# Swapping side chains on a minibinder for acyl-homoserine-lactone synthase

A tryptophan sat in a loop of the target, acyl-homoserine-lactone synthase, offering a broad aromatic face at a site that mixed hydrophobic and acidic side chains. The starting binder was a 66-residue miniprotein that met this site with two helices.

Target sequence: MENITFNFAQLHQYGTAFYEFLALRKRFFVDQLGWDIPHDAEVEMDQYDNPNAYYSLVLIDGKVVAGARAMSTTAQWGSHTYMLRDAVAGKLIGIPSDIIPDAAVTPNLWECTRVVISDDIDTHAGRSEALGLLTDGLVDEAKAKGATDMMALCPPSFARALRKLGYGCQLIGSPYVNSDDNRRYVAMSMPAERRPAPSAAASVSGKPTVGLQQPVHAPKKL

Starting binder: MTFREFLEEELEFFQELLPEKEAEQRRLEAAGASDEEMAEISELVRQIRTLIKLYKFALRVADTFE

Predicted structure:
């Protein structure tokens, strides 16, 4: 398994990996869960896929099998901020406006969203490894930008999985049932720290073998 | 530059690049290029087509939330 991280402006540098992540998100959040979010036949994307966004993806043999999105709680694009802050402001249907007690705006705190692991990873060990790789990738990006903590809205089972990997997860709100998928969600936070003493998963630094490692676009190189 | 302007510039760049690479693909095929060379140019053309689709979709999403 490989981990790659990039921001929205760099997406083309990793071949079609970002498109594959959007397709994985569409298959899970739209096709399986029935979320009412912008999509076409192949992909989904929302208002939080913008210049503030960072991505951490996991690849097997150059194919995206897991990933997540994150952004600083200082993020703003037009009238949009970050997902939980917009929910507290009453701008999002289906997320309670009291989901968290305080919608902080600080460079110390990053929000993680759209965590997805493909069903193509069908072992508990493989899914746990993918979760650890993608999470450490987001932590590294957030720490490099001054973050001390991460926050997410997730099923309680994801919070338990992260704790089993050694992340210091704590719930920071009450659970609710999402009417779109009838699943329970809860807000959580954790220190922006890598899992303690992880087995050094054989991280292969670098791009997918068949990705756009060729000079497709850096505007001034071509 | 605005986010929309960024997306428009990326789309325009790849839309201009695509016919150049498609022409290169046809030239290599006509010259009897190796299977490896043909696979490389074909993959590049496929990636450019995918990026064009992506940036078109991203522009539609940006318009929805502007």
């Amino acid at each position: 398994m490989e981990n790659i991280t990039f921001n929205f402006a760099q997406l083309h540098q990793y071949g079609t990996a970002f498109y594959e992540f959007l397709a994985l998100r569409k298959r899970f959040f739209v096709d399986q869960l029935g979320w009412d979010i912008p999509h076409d036949a192949e992909v989904e994307m929302d208002q939080y896929d913008n210049p503030n966004a960072y991505y951490s993806l996991v690849l097997i043999d150059g194919k995206v099998v897991a990933g997540a999105r994150a952004m600083s709680t200082t993020a703003q694009w037009g009238s949009h901020t970050y997902m939980l802050r917009d929910a507290v402001a009453g701008k999002l249907i289906g997320i309670p406006s009291d989901i968290i007690p305080d919608a902080a705006v600080t460079p110390n705190l990053w929000e993680c969203t759209r965590v997805v692991i493909s069903d193509d990873i069908d072992t508990h060990a493989g899914r746990s490894e993918a979760l650890g790789l993608l999470t450490d990738g987001l932590v590294d990006e957030a720490k490099a930008k001054g973050a001390t903590d991460m926050m997410a809205l997730c099923p309680p089972s994801f919070a338990r999985a992260l704790r089993k990997l050694g992340y210091g997860c704590q719930l920071i709100g009450s659970p609710y049932v999402n009417s779109d998928d009838n699943r329970r969600y809860v807000a959580m936070s954790m220190p922006a720290e890598r899992r303690p003493a992880p087995s050094a998963a054989a991280s292969v630094s670098g791009k997918p073998t068949v990705g756009l490692q060729q000079p497709v676009h850096a505007p001034k190189k071509l | 530059m605005t986010f929309r302007e960024f997306l428009e510039e990326e789309l325009e760049f790849f839309q201009e690049l695509l016919p150049e690479k498609e022409a290169e693909q046809r030239r290599l095929e006509a010259a009897g290029a190796s299977d490896e060379e043909m696979a490389e140019i074909s993959e590049l053309v496929r990636q450019i087509r995918t990026l064009i689709k992506l940036y078109k979709f991203a522009l539609r999403v940006a318009d929805t939330f502007e």

All structures and binding changes here were predicted by computer, with nothing measured at the bench. Each candidate was made by swapping binder residues in the parent, the best design up to that point.

## Candidate 1

The swaps were L to I at position 7, F to L at position 14 and Y to K at position 55. The original residues rested on the target's F8, H12 and L11, respectively.

For this variant, we'd expect binding to be far weaker than the parent's. It could not be placed reliably on the target and was dropped. Losing aromatic packing and putting a charge beside L11 were plausible causes.

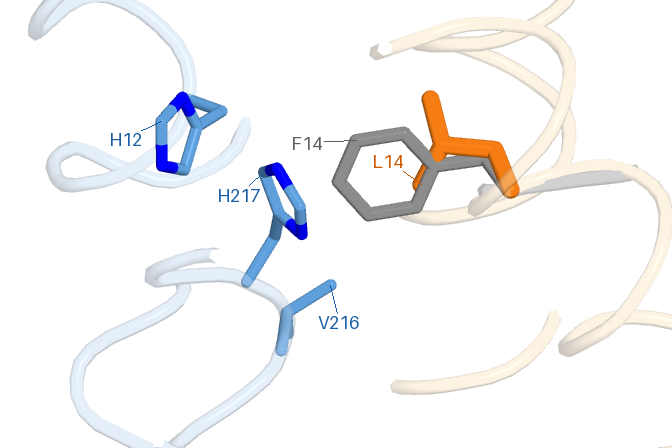
F to L at position 14, overlaid on the parent's pose, with the old side chain gray, the new one orange and target H12, V216 and H217 blue. Here and below, any dashes link polar atoms that lie close in one sampled model; a bond that most other predictions lack is treated as absent in the text.

## Candidate 2

This candidate combined E to N at position 16, E to Q at position 40 and R to Y at position 46. Neither glutamate had a steady partner, and R46 only grazed target T16.

The prediction flagged it as probably tighter than the parent. Y46 now lay against T16, while N16 and Q40 stayed clear of the target. A ring covering threonine's methyl group could explain the gain, though the changes in charge may also have counted. All three swaps were carried forward.

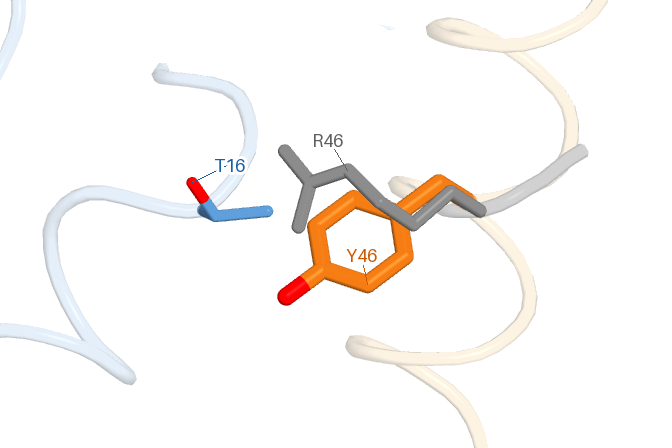
R to Y at position 46, beside target T16.

## Candidate 3

Next came F to Y at position 3, E to K at position 43 and L to V at position 51. F3 nestled among target F8, N50, P51 and W77, L51 leaned on target H12, and E43 had no lasting contact.

Taken together, the swaps appeared to strongly disfavor predicted binding, so the parent stayed. Y3 hydrogen-bonded to the backbone of target D49 but left F8 and N50. The shorter V51 lost H12, and contacts shifted along the second helix. The new bond probably could not repay the lost packing.

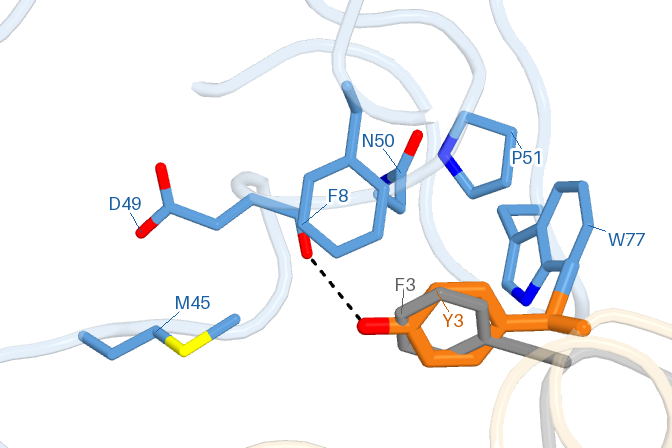
F to Y at position 3, among target F8, M45, D49, N50, P51 and W77.

## Candidate 4

The only swap was A to V at position 62, where alanine, late in the second helix, made no steady contact.

The variant showed improved predicted binding and became the parent. V62 reached target W77, although the binder's V61 slipped off target P38. Valine's extra methyl groups probably filled space beside the tryptophan ring.

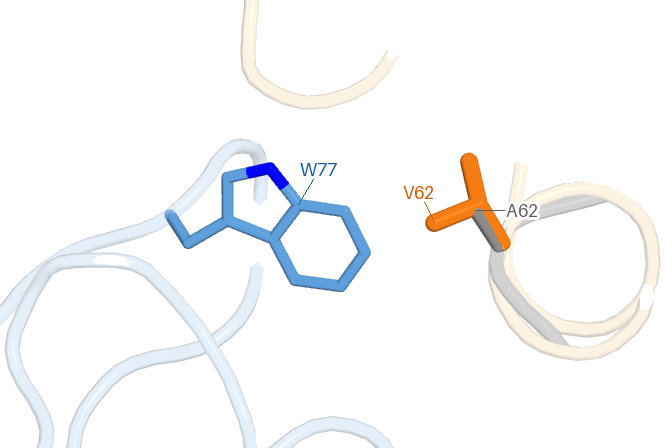
A to V at position 62, beside target W77.

## Candidate 5

Here the swaps were F to Y at position 3, F to N at position 13 and L to T at position 51. F3 occupied its site between target F8, N50, P51 and W77, F13 touched target V216 and H217, and L51 met H12.

We'd expect this variant to bind far more weakly than the parent, which was kept. No dependable binding pose emerged. Each swap made a hydrophobic contact residue more polar, which may have made it costlier to bury.

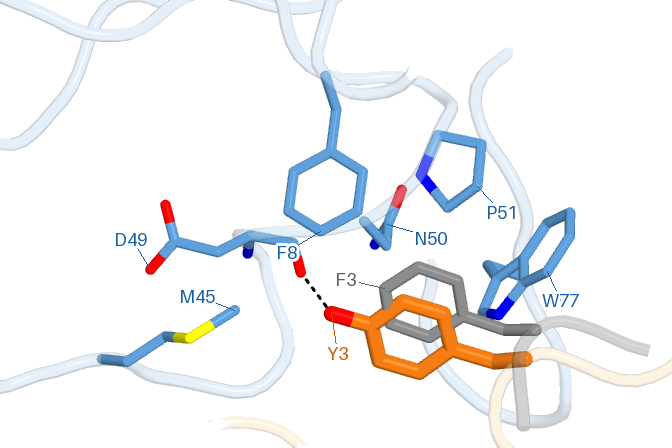
F to Y at position 3, with target F8, M45, D49, N50, P51 and W77.

## Candidate 6

This candidate carried F to L at position 3, E to Q at position 10 and K to R at position 53. F3 sat as before. E10 hydrogen-bonded to target H217 and formed a salt bridge with target K220, while K53 lay along target Y19 and paired with target E42.

It was flagged as probably much looser than the parent and set aside. With no trustworthy pose, contacts could not explain why. Though conservative on paper, the swaps removed a ring, erased one charge and reshaped another.

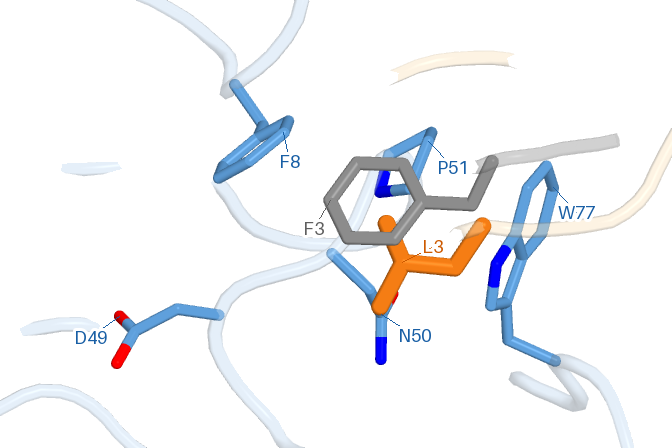
F to L at position 3, among target F8, D49, N50, P51 and W77.

## Candidate 7

F to Y at position 3 was joined by F to K at position 14 and L to A at position 54. F3 had its usual neighbors, F14 touched target H12 and V216, and L54 fitted against target L11, F18 and Y19.

As a set, these appeared to disfavor modelled binding heavily, and the parent stood. The binder's position was uncertain. Alanine may have left a hollow at a hydrophobic patch, but its effect could not be separated from the others.

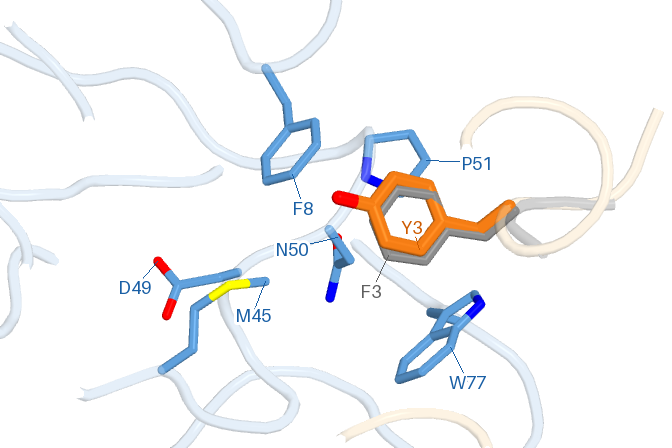
F to Y at position 3, overlaid on the parent's pose, with target F8, M45, D49, N50, P51 and W77.

## Candidate 8

The swaps, all in the second helix, were M to I at position 38, S to N at position 42 and T to I at position 64. None of the old residues touched the target consistently.

This variant showed improved computed binding and became the parent. Of the new residues, only I64 found a partner, target P38. Isoleucine suits proline's nonpolar ring, making it the likeliest contributor, although it was never tried alone.

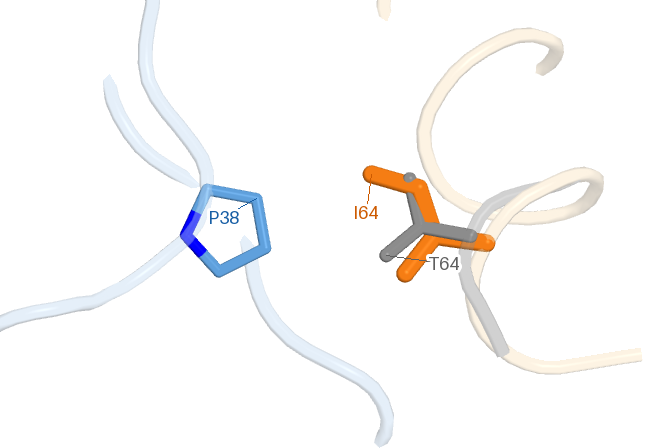
T to I at position 64, beside target P38.

## Candidate 9

L to P at position 51 replaced the leucine resting on target H12.

For this variant, we'd expect weaker binding than the parent's, and it was not kept. The proline touched target G15 instead. In the binder's first helix, E10 and F13 gained H12, while F6 and L7 lost F8. Proline lacks the backbone hydrogen that a helix uses for bonding, so it may have distorted the second helix and shifted the first.

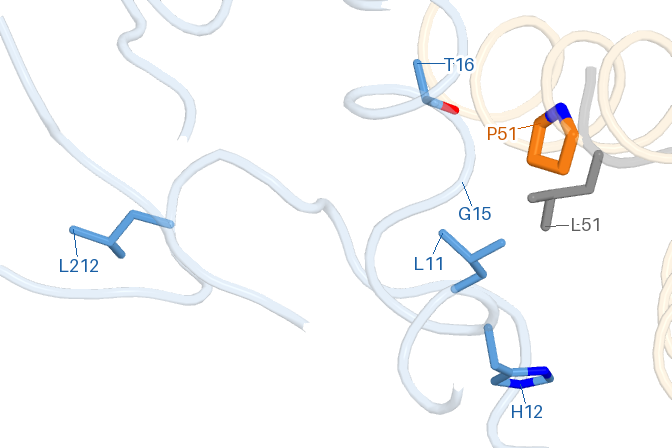
L to P at position 51, near target L11, H12, G15, T16 and L212.

## Candidate 10

The first helix received F to L at position 6, E to Y at position 9 and F to W at position 14. F6 covered target F8 and A9, E9 had no steady partner, and F14 met H12.

The prediction flagged this set as probably looser, leaving the parent in place. W14 kept H12 and added target L212, but L6 lost F8 and A9, Y9 merely brushed H217, and the binder's Y55 left L11. The lost packing seemed to outweigh the additions.

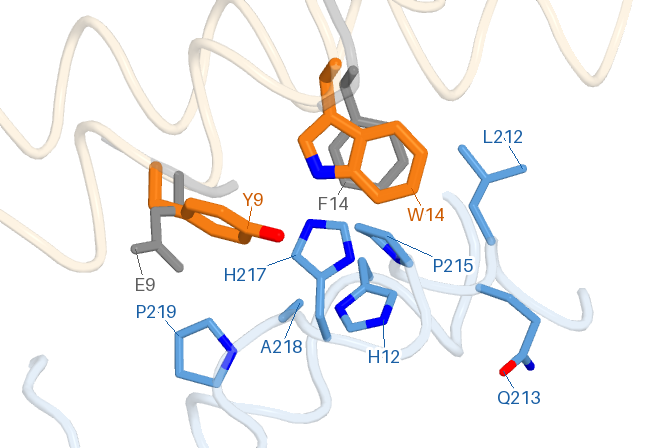
F to W at position 14 and E to Y at position 9, with target residues including H12, L212 and H217.

## Candidate 11

This candidate had M to I at position 1, E to W at position 9 and L to E at position 54. Of the originals, only L54 held steady contacts, with target L11, F18 and Y19.

Together, the swaps appeared to sharply disfavor predicted binding and were discarded. I1 reached target K220 and L222, and W9 reached H217 and K220. E54 kept F18 and Y19 and hydrogen-bonded to the latter's backbone, but lost L11. Burying a carboxylate among hydrophobic residues was a likely penalty.

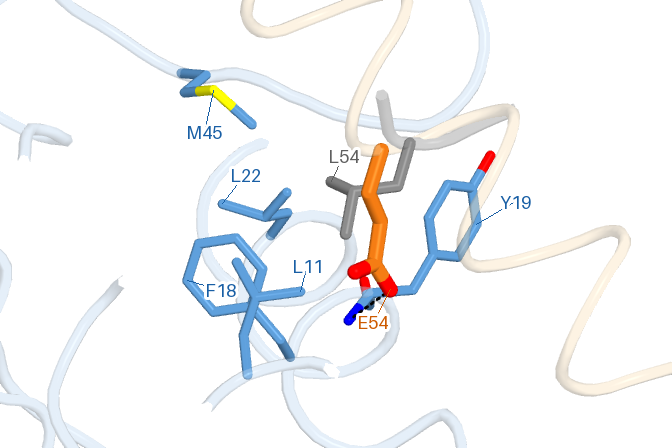
L to E at position 54, among target L11, F18, Y19, L22 and M45.

## Candidate 12

The swaps were Q to F at position 47, T to H at position 50 and L to S at position 54. Q47 lay on target G15, T50 on T16 and Y19, and L54 on its hydrophobic patch.

The variant showed greatly reduced predicted binding, with no reliable pose, so the parent remained. The rings may have crowded the target, while serine was probably too small and polar to replace leucine.

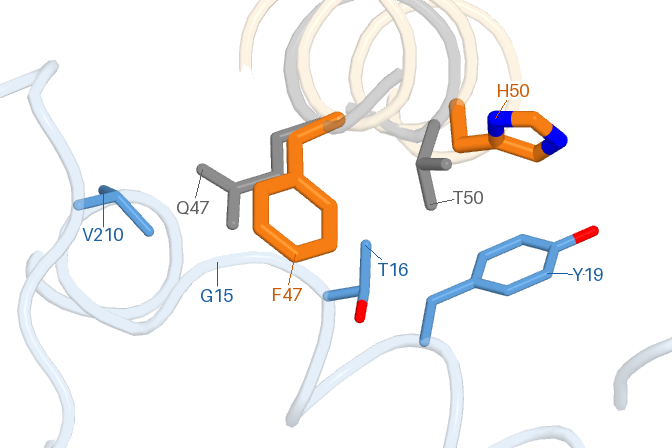
Q to F at position 47 and T to H at position 50, overlaid on the parent's pose, with target G15, T16, Y19 and V210.

## Candidate 13

Next were L to E at position 7, E to A at position 10 and I to W at position 48. L7 pressed on target F8, E10 now only skimmed H12, and I48 had no regular contact.

We'd expect far weaker binding than the parent's, and the swaps were dropped. E7 scarcely reached F8, while A10 and W48 found no partner. The binder's Y55 also lost L11, and its E66 lost W77. Charge beside F8, or tryptophan's bulk within the binder, may have disturbed the fit.

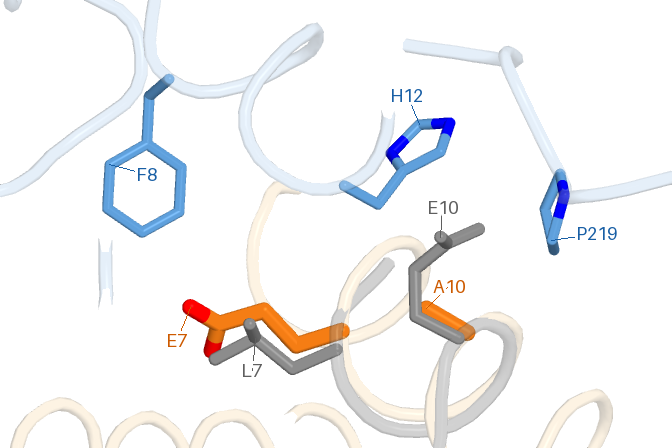
L to E at position 7 and E to A at position 10, near target F8, H12 and P219.

## Candidate 14

This one combined L to I at position 7, Q to M at position 47 and E to M at position 66. The old residues touched target F8, G15 and W77, respectively.

It was flagged as probably looser than the parent and not adopted. M47 added target T16 and P219, M66 kept W77, and the binder's E10 gained a hydrogen bond to H12, but I7 lost F8. Isoleucine branches nearer the backbone and may have lacked leucine's reach.

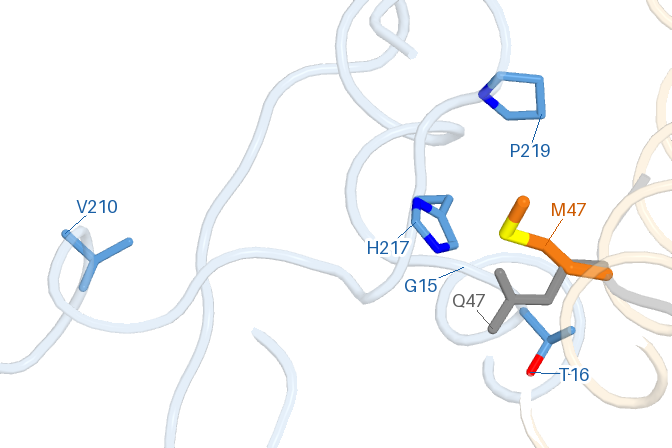
Q to M at position 47, with target G15, T16, V210, H217 and P219.

## Candidate 15

E to A at position 9 trimmed a first-helix residue that had no steady target partner.

Taken on its own, the swap appeared binding-neutral in the prediction, so the parent was retained. Alanine made no lasting contact either, suggesting that the glutamate had contributed little.

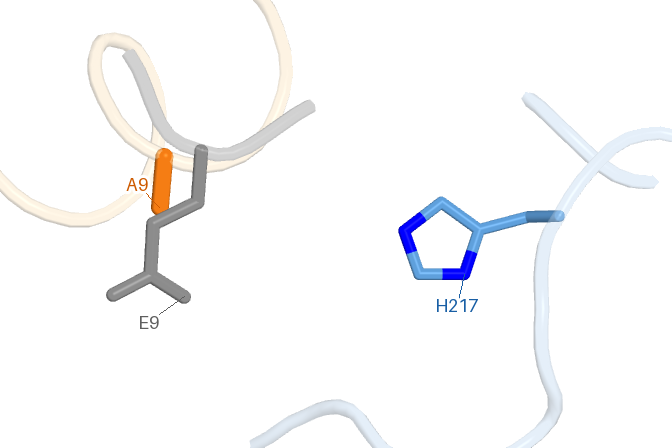
E to A at position 9, with target H217.

## What the predictions favor

The best design was candidate 8, predicted to bind far better than the start and with a confidently modelled interface. It carried N16, I38, Q40, N42, Y46, V62 and I64.

Final binder: MTFREFLEEELEFFQNLLPEKEAEQRRLEAAGASDEEIAQINELVYQIRTLIKLYKFALRVVDIFE

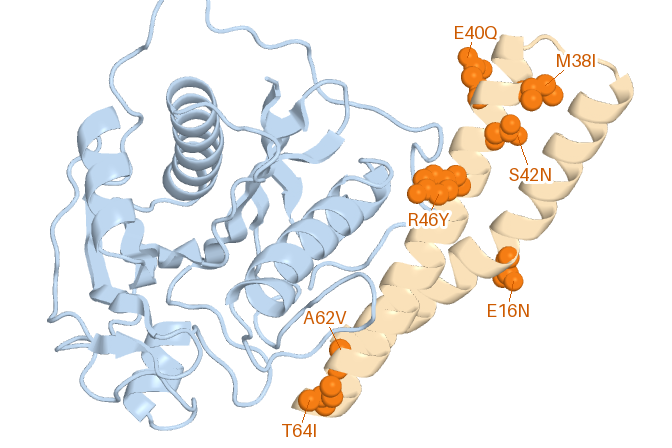
The final complex, with the target pale blue, the binder pale orange and side chains that differ from the start as orange spheres.

The predictions favor a largely hydrophobic binding face. On the binder's first helix, that means phenylalanines at 3 and 6 and leucine at 7 around target F8, with an aromatic ring at 14 against H12. On the second, it means leucine at 51 for H12, and leucine at 54 and tyrosine at 55 around L11. K53 supplied a salt bridge to target E42. The binder's F57, A58, V61 and F65 covered the target loop from P38 to Q47, but were never varied.

The predicted gains came with added packing at underused positions: valine at 62 against W77, the only gain shown in isolation, along with tyrosine at 46 against T16 and isoleucine at 64 against P38. The predictions argue against proline at 51 and, on the less direct evidence of combined swaps, against replacing F3, shrinking L54, or putting charge at 7, 14, 54 or 55.